# Editing an antibody Fv against sporulation protein YqfC

The target is sporulation protein YqfC from Bacillota: MNKSQEIKKSLSEILELPQDIMLDLPKITLVGNLQIYIENHKGIIEYTTSRIRINTKSGTLRIIGKNLSIKNIVVEEIVIVGEIQAVEFID

The starting design is an antibody Fv: VH: EVQLQQSGGELAKPGASVKMSCKSSGYTSTGLFIHWAKQAAGAGLEWIGYIITQYGVTAYNAAFKGKATLAADKSSSTAYMAAAALTSEDSAVYYCARQYGFITDYWGQGTTLTVSS VL: DVLMTQAPLTLPVSLGDQASISCRSSQALPPILGHVMLEWYLQKPGQSPALLIYKASLRFSGVPDRFSGSGSGTDFTLKISRVEAEDLGVYYCFQTYSAPETFGGGTKLEIK

The two are predicted to dock like this:
Amino acid sequence: MNKSQEIKKSLSEILELPQDIMLDLPKITLVGNLQIYIENHKGIIEYTTSRIRINTKSGTLRIIGKNLSIKNIVVEEIVIVGEIQAVEFID
Amino acid sequence: EVQLQQSGGELAKPGASVKMSCKSSGYTSTGLFIHWAKQAAGAGLEWIGYIITQYGVTAYNAAFKGKATLAADKSSSTAYMAAAALTSEDSAVYYCARQYGFITDYWGQGTTLTVSS
Amino acid sequence: DVLMTQAPLTLPVSLGDQASISCRSSQALPPILGHVMLEWYLQKPGQSPALLIYKASLRFSGVPDRFSGSGSGTDFTLKISRVEAEDLGVYYCFQTYSAPETFGGGTKLEIK
């Protein structure tokens, strides 16, 4: 067995992982109604303590709540905490 | 290597306005927060707010809304805090501090504001 | 608002003593990605604050291992295993979870 064949098999497994890895879709994770994590965003449009709007490839993401605050924004990831009341794609 | 250089001390009269600066060096990055804090003489630290410099997004402690205004100039890597309608209660050292990720890791040297009669 | 209460307000020590500083929040600080948003700072006389501990328990780069942080929920502790002269100053805890972000009132570590 040679290393070239092992590398090709490994690359084939990666290439079988589909175009989902290559898609620039937002990934949104809620932790109860307290925290929301947004990956693959296209920037912040609006921030207030009651409403945050974020650009994504899937449209504008709107987060409605109370005492909303942005805690982190690195590597296209946004972390928001507060009392989250609604999460919606608009337009 | 990361440095936050704040503008020099200010002497102001009551009712005036002041604008102080916080210049960043030693890095460039997206997603940077610049926080501001107040420390009156003999007192503890009080959080004023932050600006996310890439987006110009600001958040304020309600106690400083209407008093402080935060801004940033990305081309010069400089954040600003303005304070209006000054009184003697605004006399303090004002700090800027950098947040990257979840870590507020570097502070400026402080700007002393003295509001006189 | 989350009130951060430190104790003691003043902590007189001899060099080489162990020191323990308490910080209590008025509300639980839920973790974000498994990490508690609590920081400890030392402000030496005439200087700006310097980060010691982040995420409640992780030492910042260059901070000696005699400093340790612990705690979760509402109760947090900073310990110094053997106090040195360079450790003197005012210690602040700082919660960064809930806006407005808030500091504790400070603990002055001073020589007896």
């Amino acid at each position: 067995m040679n290393k070239s064949q092992e590398i090709k098999k490994s690359l084939s497994e990666i290439l079988e992982l589909p175009q989902d890895i290559m898609l620039d879709l937002p990934k949104i994770t809620l932790v109860g109604n307290l925290q929301i994590y947004i990956e693959n965003h296209k920037g912040i449009i609006e921030y207030t303590t009651s409403r945050i709007r974020i650009n994504t490839k899937s449209g504008t993401l709107r987060i409605i709540g109370k005492n909303l605050s942005i805690k982190n924004i690195v590597v296209e990831e946004i972390v928001i905490v507060g009392e989250i009341q609604a999460v919606e794609f608009i337009d | 290597e990361v440095q936050l250089q704040q503008s020099g001390g200010e002497l102001a009269k009551p009712g005036a306005s002041v604008k102080m600066s916080c210049k960043s060096s030693g890095y460039t990055s997206t997603g940077l927060f610049i926080h501001w804090a107040k420390q009156a003489a003999g007192a503890g630290l009080e959080w004023i707010g932050y600006i996310i410099t890439q987006y110009g997004v600001t958040a304020y402690n309600a106690a400083f809304k209407g008093k402080a205004t935060l801004a940033a100039d990305k081309s010069s890597s400089t954040a600003y805090m303005a304070a209006a309608a000054l009184t003697s209660e605004d006399s303090a050292v004002y700090y800027c501090a950098r947040q990257y990720g979840f870590i507020t890791d570097y502070w400026g040297q402080g700007t002393t504001l003295t509001v006189s009669s | 608002d989350v009130l951060m209460t430190q104790a003691p307000l003043t902590l007189p020590v001899s060099l080489g003593d162990q020191a323990s500083i308490s910080c209590r929040s008025s509300q639980a600080l839920p973790p974000i990605l498994g990490h508690v948003m609590l920081e400890w700072y030392l402000q030496k006389p005439g200087q700006s604050p310097a980060l010691l501990i982040y995420k409640a328990s992780l030492r910042f780069s260059g901070v000696p291992d005699r400093f340790s942080g612990s705690g979760s929920g509402t109760d947090f502790t900073l310990k110094i295993s053997r106090v040195e002269a360079e450790d003197l100053g005012v210690y602040y805890c700082f919660q960064t979870y809930s806006a407005p972000e808030t500091f504790g009132g400070g603990t002055k570590l001073e020589i007896k």

The site lies mostly on strands: Ser69 through Val74, Ile45 through Tyr47, and a patch containing Gln35, Tyr37, Val79 and Val81. A loop adds Gly43 and Ile44. Numbering is sequential along each chain. Binder residues carry VH or VL, and unprefixed residues are the target's.

Every structure and every shift in binding here comes from computation, not experiment. Each mutant is built on the running best, initially the starting design, and compared with it.

## VH G101A, VL T96A and VL Y97K

What happens when two alanines and a lysine enter CDR-H3 and CDR-L3? Predicted affinity is far lower. Originally, VL Thr96 and VL Tyr97 hydrogen-bond to Lys71 through their backbones, while VH Gly101 only grazes the target. The mutant has no reliably modelled binding position, so the loss cannot be traced to any one edit.

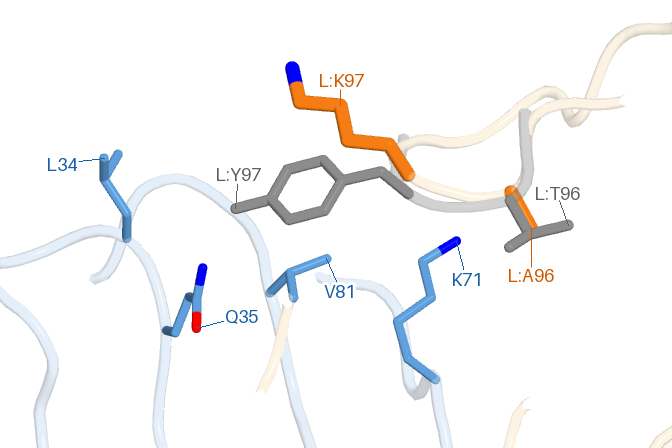
VL Y97K and VL T96A near Gln35, Lys71 and Val81, with old side chains gray, new ones orange and target residues blue. Only one of the repeated predictions is pictured each time, with dashes for its possible hydrogen bonds; the text counts only contacts that most of the models share.

## VL Y97R

How does arginine fare at this CDR-L3 position? It is predicted to diminish binding. The backbone bond to Lys71 survives, but the tyrosine's hydrogen bond to Gln35 and its packing against Val81 disappear. This spot seems to suit a ring with a polar tip better than a flexible, positive side chain.

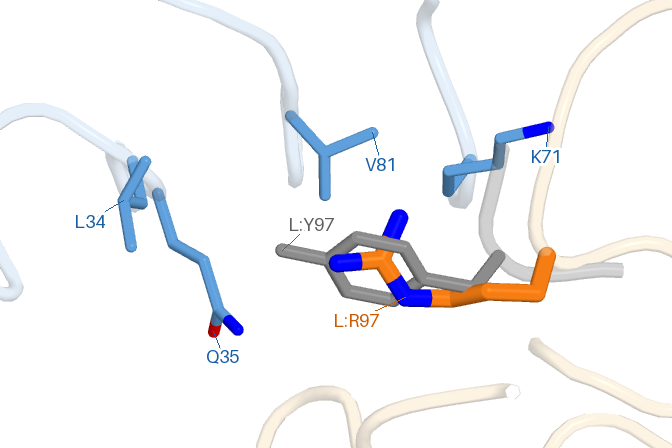
VL Y97R near Leu34, Gln35, Lys71 and Val81.

## VH F33Y

What does an added hydroxyl do in CDR-H1? The mutant underperforms in silico. Phenylalanine lies against Ile70, Lys71, Asn72 and Ile73. Tyrosine hydrogen-bonds to the backbone of Ile70 and Asn72 but packs only against Asn72. The new bonds apparently fail to repay the lost nonpolar contact.

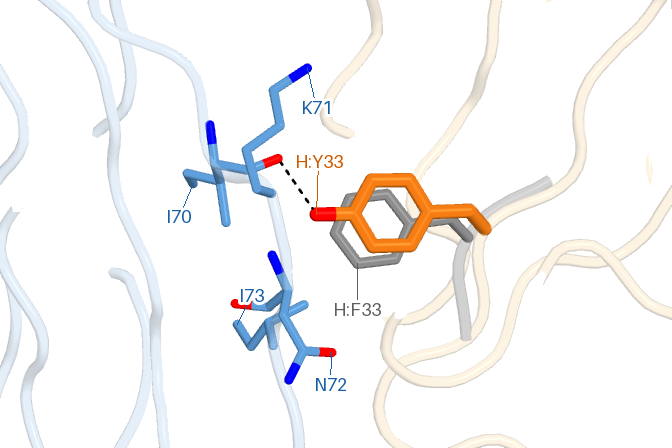
VH F33Y beside Ile70, Lys71, Asn72 and Ile73.

## VH V57F

And a ring in place of a CDR-H2 valine? Predicted affinity is higher, and this becomes the running best. Phenylalanine keeps the valine's contacts with Ile44 and Tyr47 and adds Glu46. VH Tyr50 and VH Ile52 now also pack against Tyr47, the former with a hydrogen bond. The larger side chain probably helps the whole loop settle against this strand.

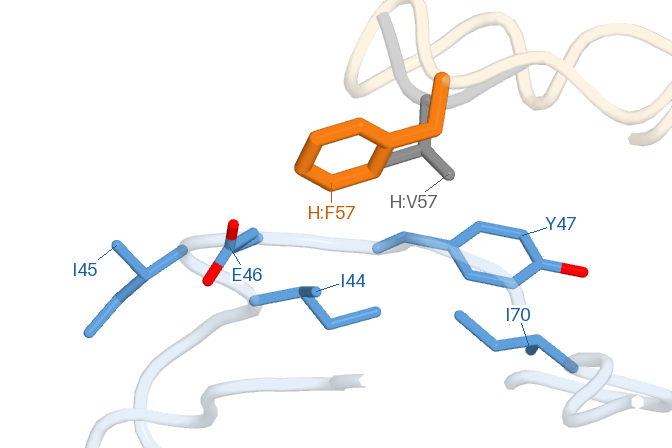
VH V57F beside Ile44, Ile45, Glu46 and Tyr47.

## VH Y50R, VH Y55L and VL Y97R

What if three tyrosines are replaced together? The mutant scores far below the running best. VH Arg50 gives up hydrogen bonds to Tyr47 and the Ile70 backbone, and VL Arg97 again loses Gln35 and Val81. VH Leu55 still touches Ile44, but VH Phe57 loses Ile44 and Glu46. VL Y97R already hurts alone; the other edits' shares are unknown.

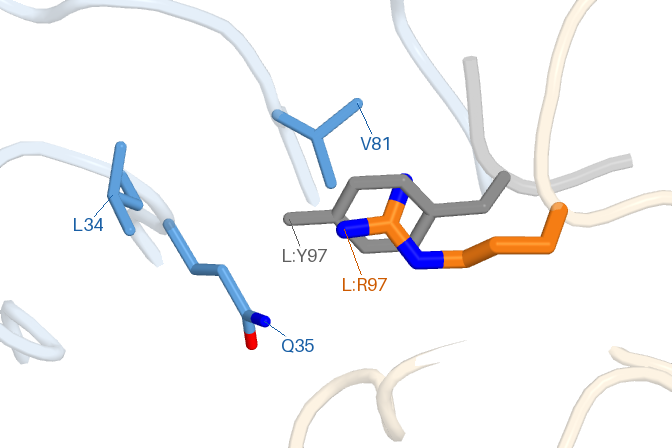
VL Y97R near Leu34, Gln35 and Val81.

## VH Y55F

What comes of removing only this CDR-H2 hydroxyl? Predicted affinity is lower. The ring keeps its contact with Ile44 and even gains Ile73, so the contacts do not explain the drop.

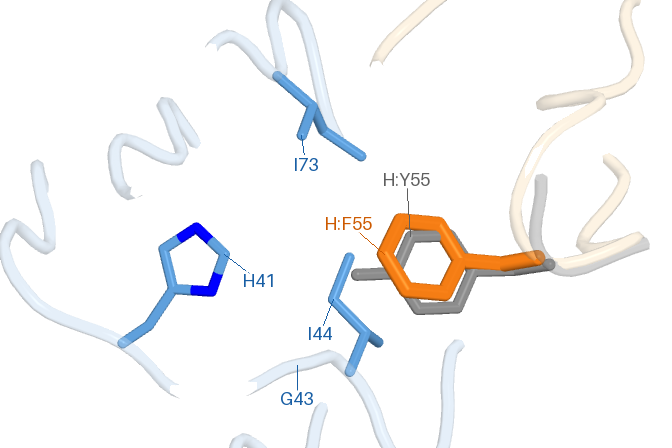
VH Y55F near His41, Gly43, Ile44 and Ile73.

## VH G101N, VH F102W and VL A99H

How do larger side chains fare in CDR-H3 and CDR-L3? Together they are predicted to boost binding, and all three join VH V57F in the running best. VH Trp102 keeps the phenylalanine's contacts with Asn72 and Val79, adding Lys71 and a backbone hydrogen bond to Asn72. Where alanine scarcely reaches the target, VL His99 rests on Ser69 and hydrogen-bonds to Lys71. VH Asn101, like the glycine, makes little contact. Fuller coverage around Lys71 may explain the gain, though no single edit can be credited.

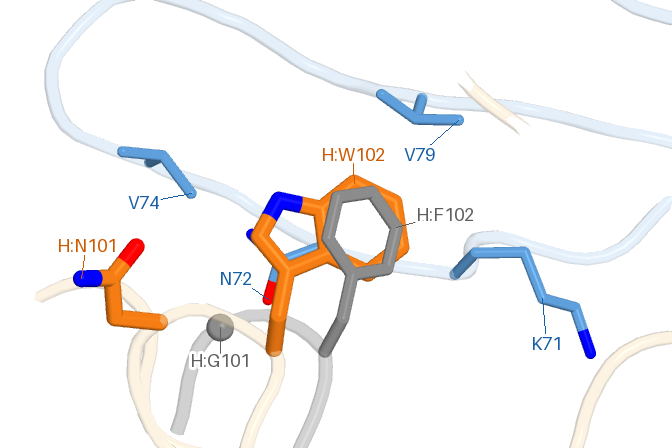
VH F102W and VH G101N near Lys71, Asn72, Val74 and Val79.

## VH W102F, VL I32V and VL L33R

What if phenylalanine returns alongside two CDR-L1 edits? This mutant scores below the running best. VH Phe102 matches the tryptophan's contacts, and VL Arg33 adds salt bridges to Glu39 and Glu77. However, the shorter VL Val32 loses Tyr37, Lys71 and Val79, touching only Gln35 and Val81. VL Tyr97 and VL His99 also lose their hydrogen bonds to Gln35 and Lys71, respectively, suggesting a looser VL fit.

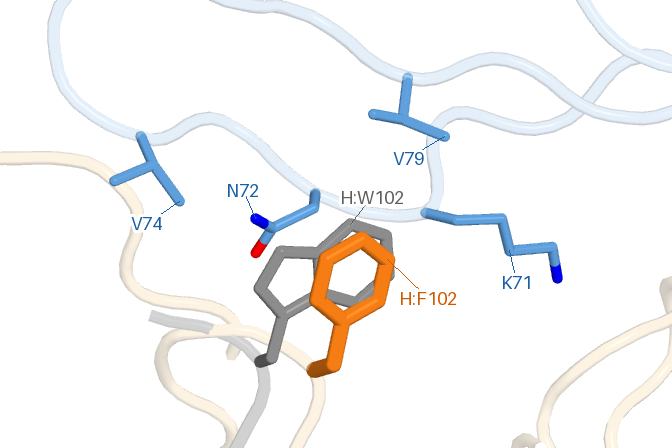
VH W102F near Lys71, Asn72, Val74 and Val79.

## VH F57V, VH N101G and VL H99A

What follows from restoring three starting residues? Predicted affinity is much lower. VH Val57 reaches only Tyr47, whereas phenylalanine spans Ile44 through Tyr47. VH Tyr50 and VH Ile52 lose Tyr47, and VL Ala99 gives up the histidine's hold on Ser69 and Lys71. VH Gly101 remains marginal. VH Trp102 is still present, so it evidently cannot sustain the gains alone.

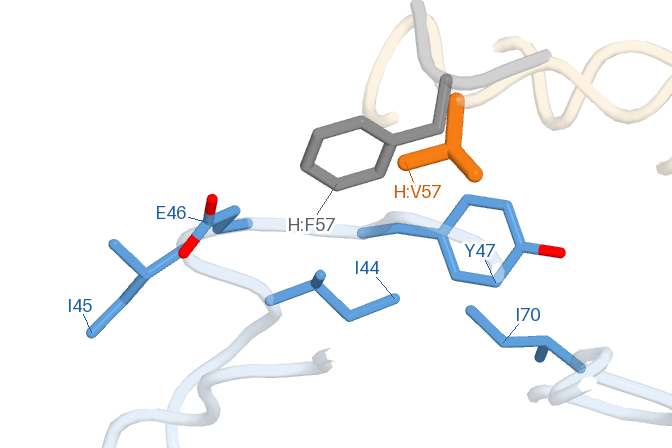
VH F57V beside Ile44, Ile45, Glu46 and Tyr47.

## VH T53M, VH W102F and VL L33R

How do VH W102F and VL L33R behave with a CDR-H2 methionine? Predicted affinity is about unchanged, and the running best stays. Neither residue at VH position 53 makes lasting target contact. VH Phe102 again matches tryptophan's contacts, and VL Arg33 forms both salt bridges, while VL Ile32 loses Val81. Either ring may serve at VH position 102, though opposing effects could be cancelling.

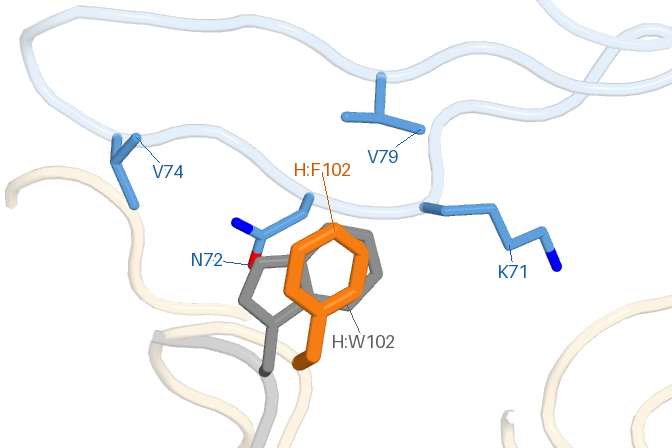
VH W102F near Lys71, Asn72, Val74 and Val79.

## VL L33R

What does this arginine do by itself? It underperforms leucine in silico. It keeps the packing and backbone bond with Tyr37 and pairs with Glu39 and Glu77, while VH Ile52 loses Ile70. The contacts offer no clear explanation, although exposed salt bridges often gain little because the charges must shed water.

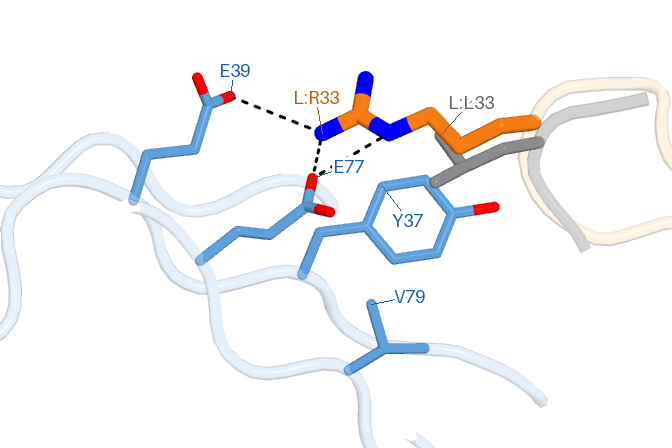
VL L33R near Tyr37, Glu39, Glu77 and Val79.

## VH F33W, VH I52L and VH W102V

What about reshaping three hydrophobic side chains? The combination is predicted to diminish binding sharply. VH Trp33 keeps the phenylalanine's contacts and adds Lys71, but VH Leu52 loses Ile70 and Ile73, and VH Val102 retains only its packing on Asn72. VH Tyr50 and VH Tyr55 lose hydrogen bonds to the backbone of Ile70 and Ile44, respectively. Shape seems to matter as well as hydrophobicity.

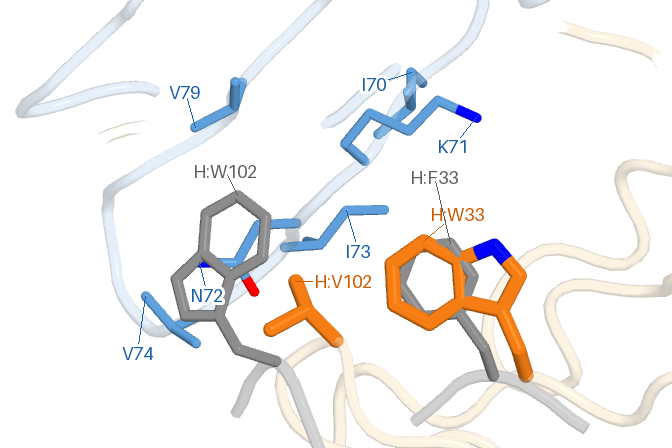
VH F33W and VH W102V near Ile70 through Val74 and Val79.

## VH F33I, VH Y55S and VL S98R

What if two rings shrink while a serine becomes arginine? The mutant scores far below the running best. VH Ile33 keeps Ile73 but loses Ile70 and Asn72. VH Ser55 has no persistent contact, whereas tyrosine covers Gly43 and Ile44 and bonds to the Ile44 backbone. VL Arg98, like serine, merely brushes Lys71. Lost aromatic packing is a plausible cause.

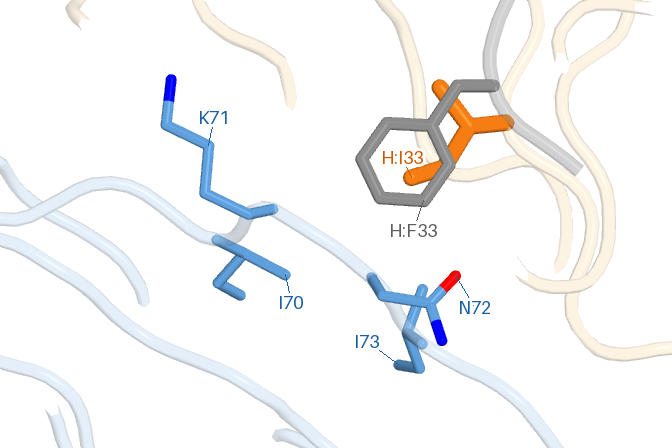
VH F33I beside Ile70, Lys71, Asn72 and Ile73.

## VL T96G

What happens to a residue that binds through its backbone when its side chain goes? Predicted affinity is lower. Its bond to Lys71 persists, but VL His99 loses Ser69 and Lys71, bonding to Asn67 instead, and VH Tyr55 loses its Ile44 hydrogen bond. Threonine may help hold CDR-L3 in shape.

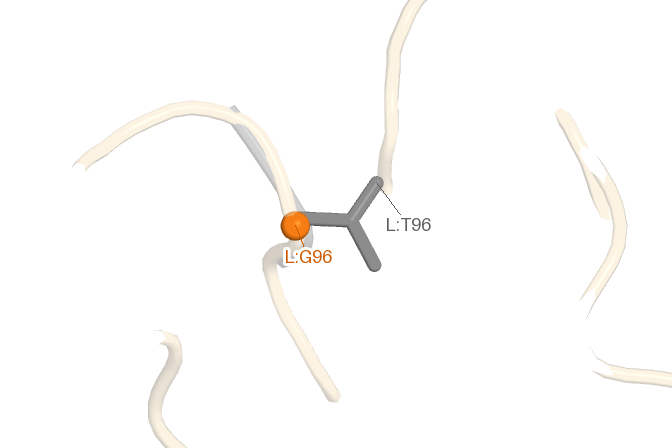
A close-up of VL T96G.

## VL I32S

How does a small polar residue fare in CDR-L1? Serine is predicted to diminish binding. It hydrogen-bonds to Gln35 but abandons the isoleucine's packing against Tyr37, Lys71, Val79 and Val81, and VL Tyr97 loses its own bond to Gln35. This largely nonpolar patch appears to need hydrophobic bulk.

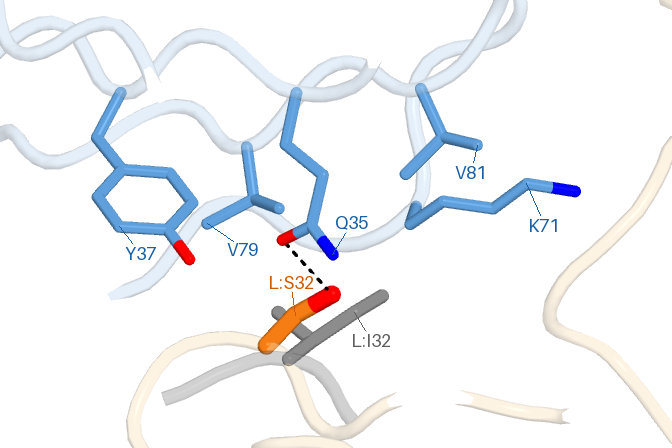
VL I32S near Gln35, Tyr37, Lys71, Val79 and Val81.

## VH T30I

What does isoleucine do at this CDR-H1 position? The mutant scores about level with the running best and is not kept. Neither side chain engages the target consistently, which probably explains the indifference.

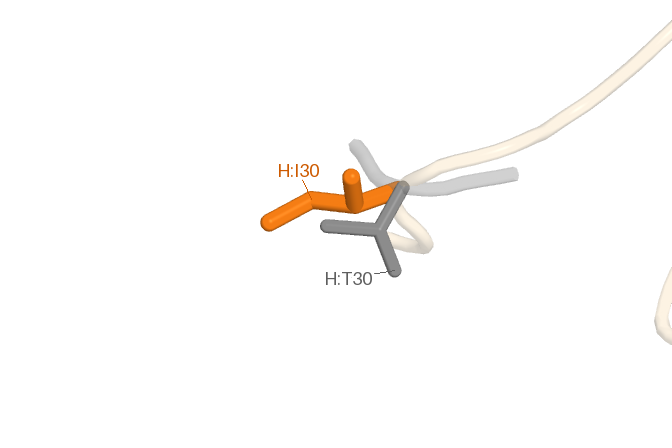
A close-up of VH T30I.

## What the predictions favor against YqfC

The best design carries VH V57F, VH G101N, VH F102W and VL A99H. Its predicted affinity is far higher than the starting design's, and its interface is modelled with confidence.

Its sequence is: VH: EVQLQQSGGELAKPGASVKMSCKSSGYTSTGLFIHWAKQAAGAGLEWIGYIITQYGFTAYNAAFKGKATLAADKSSSTAYMAAAALTSEDSAVYYCARQYNWITDYWGQGTTLTVSS VL: DVLMTQAPLTLPVSLGDQASISCRSSQALPPILGHVMLEWYLQKPGQSPALLIYKASLRFSGVPDRFSGSGSGTDFTLKISRVEAEDLGVYYCFQTYSHPETFGGGTKLEIK

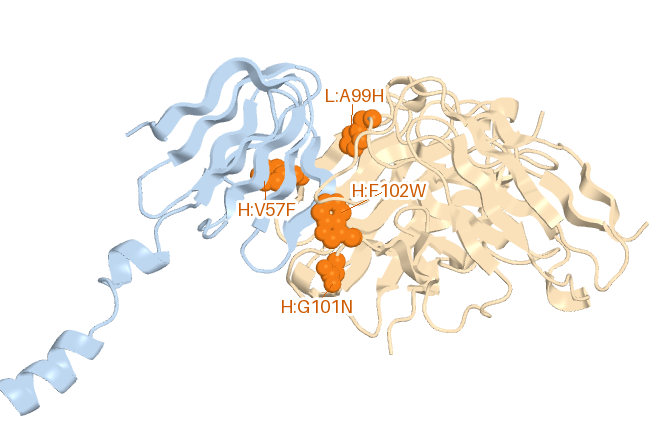
The final complex, with the target pale blue, the binder pale orange and side chains that differ from the start as orange spheres.

The predictions favor a binder that surrounds Lys71 with hydrogen bonds from VH Gln99, VL Thr96, VL Tyr97 and VL His99, plus a salt bridge from VL Glu101. Around that centre they favor close packing: VH Phe33 and VH Ile52 on Ile70 and Ile73, VH Phe57 along Ile44 through Tyr47, a large ring at VH position 102 over Asn72 and Val79, and VL Ile32 and VL Leu33 against Tyr37. Tyrosines at VH positions 50 and 55 and VL position 97 supply both packing and hydrogen bonds.

They disfavor trading that packing for polar contacts, as in VH F33Y and VL I32S, removing the VH Tyr55 hydroxyl, placing glycine at VL position 96, or putting a positive charge at VL position 97. Reaching for Glu39 and Glu77 with arginine brings no predicted gain.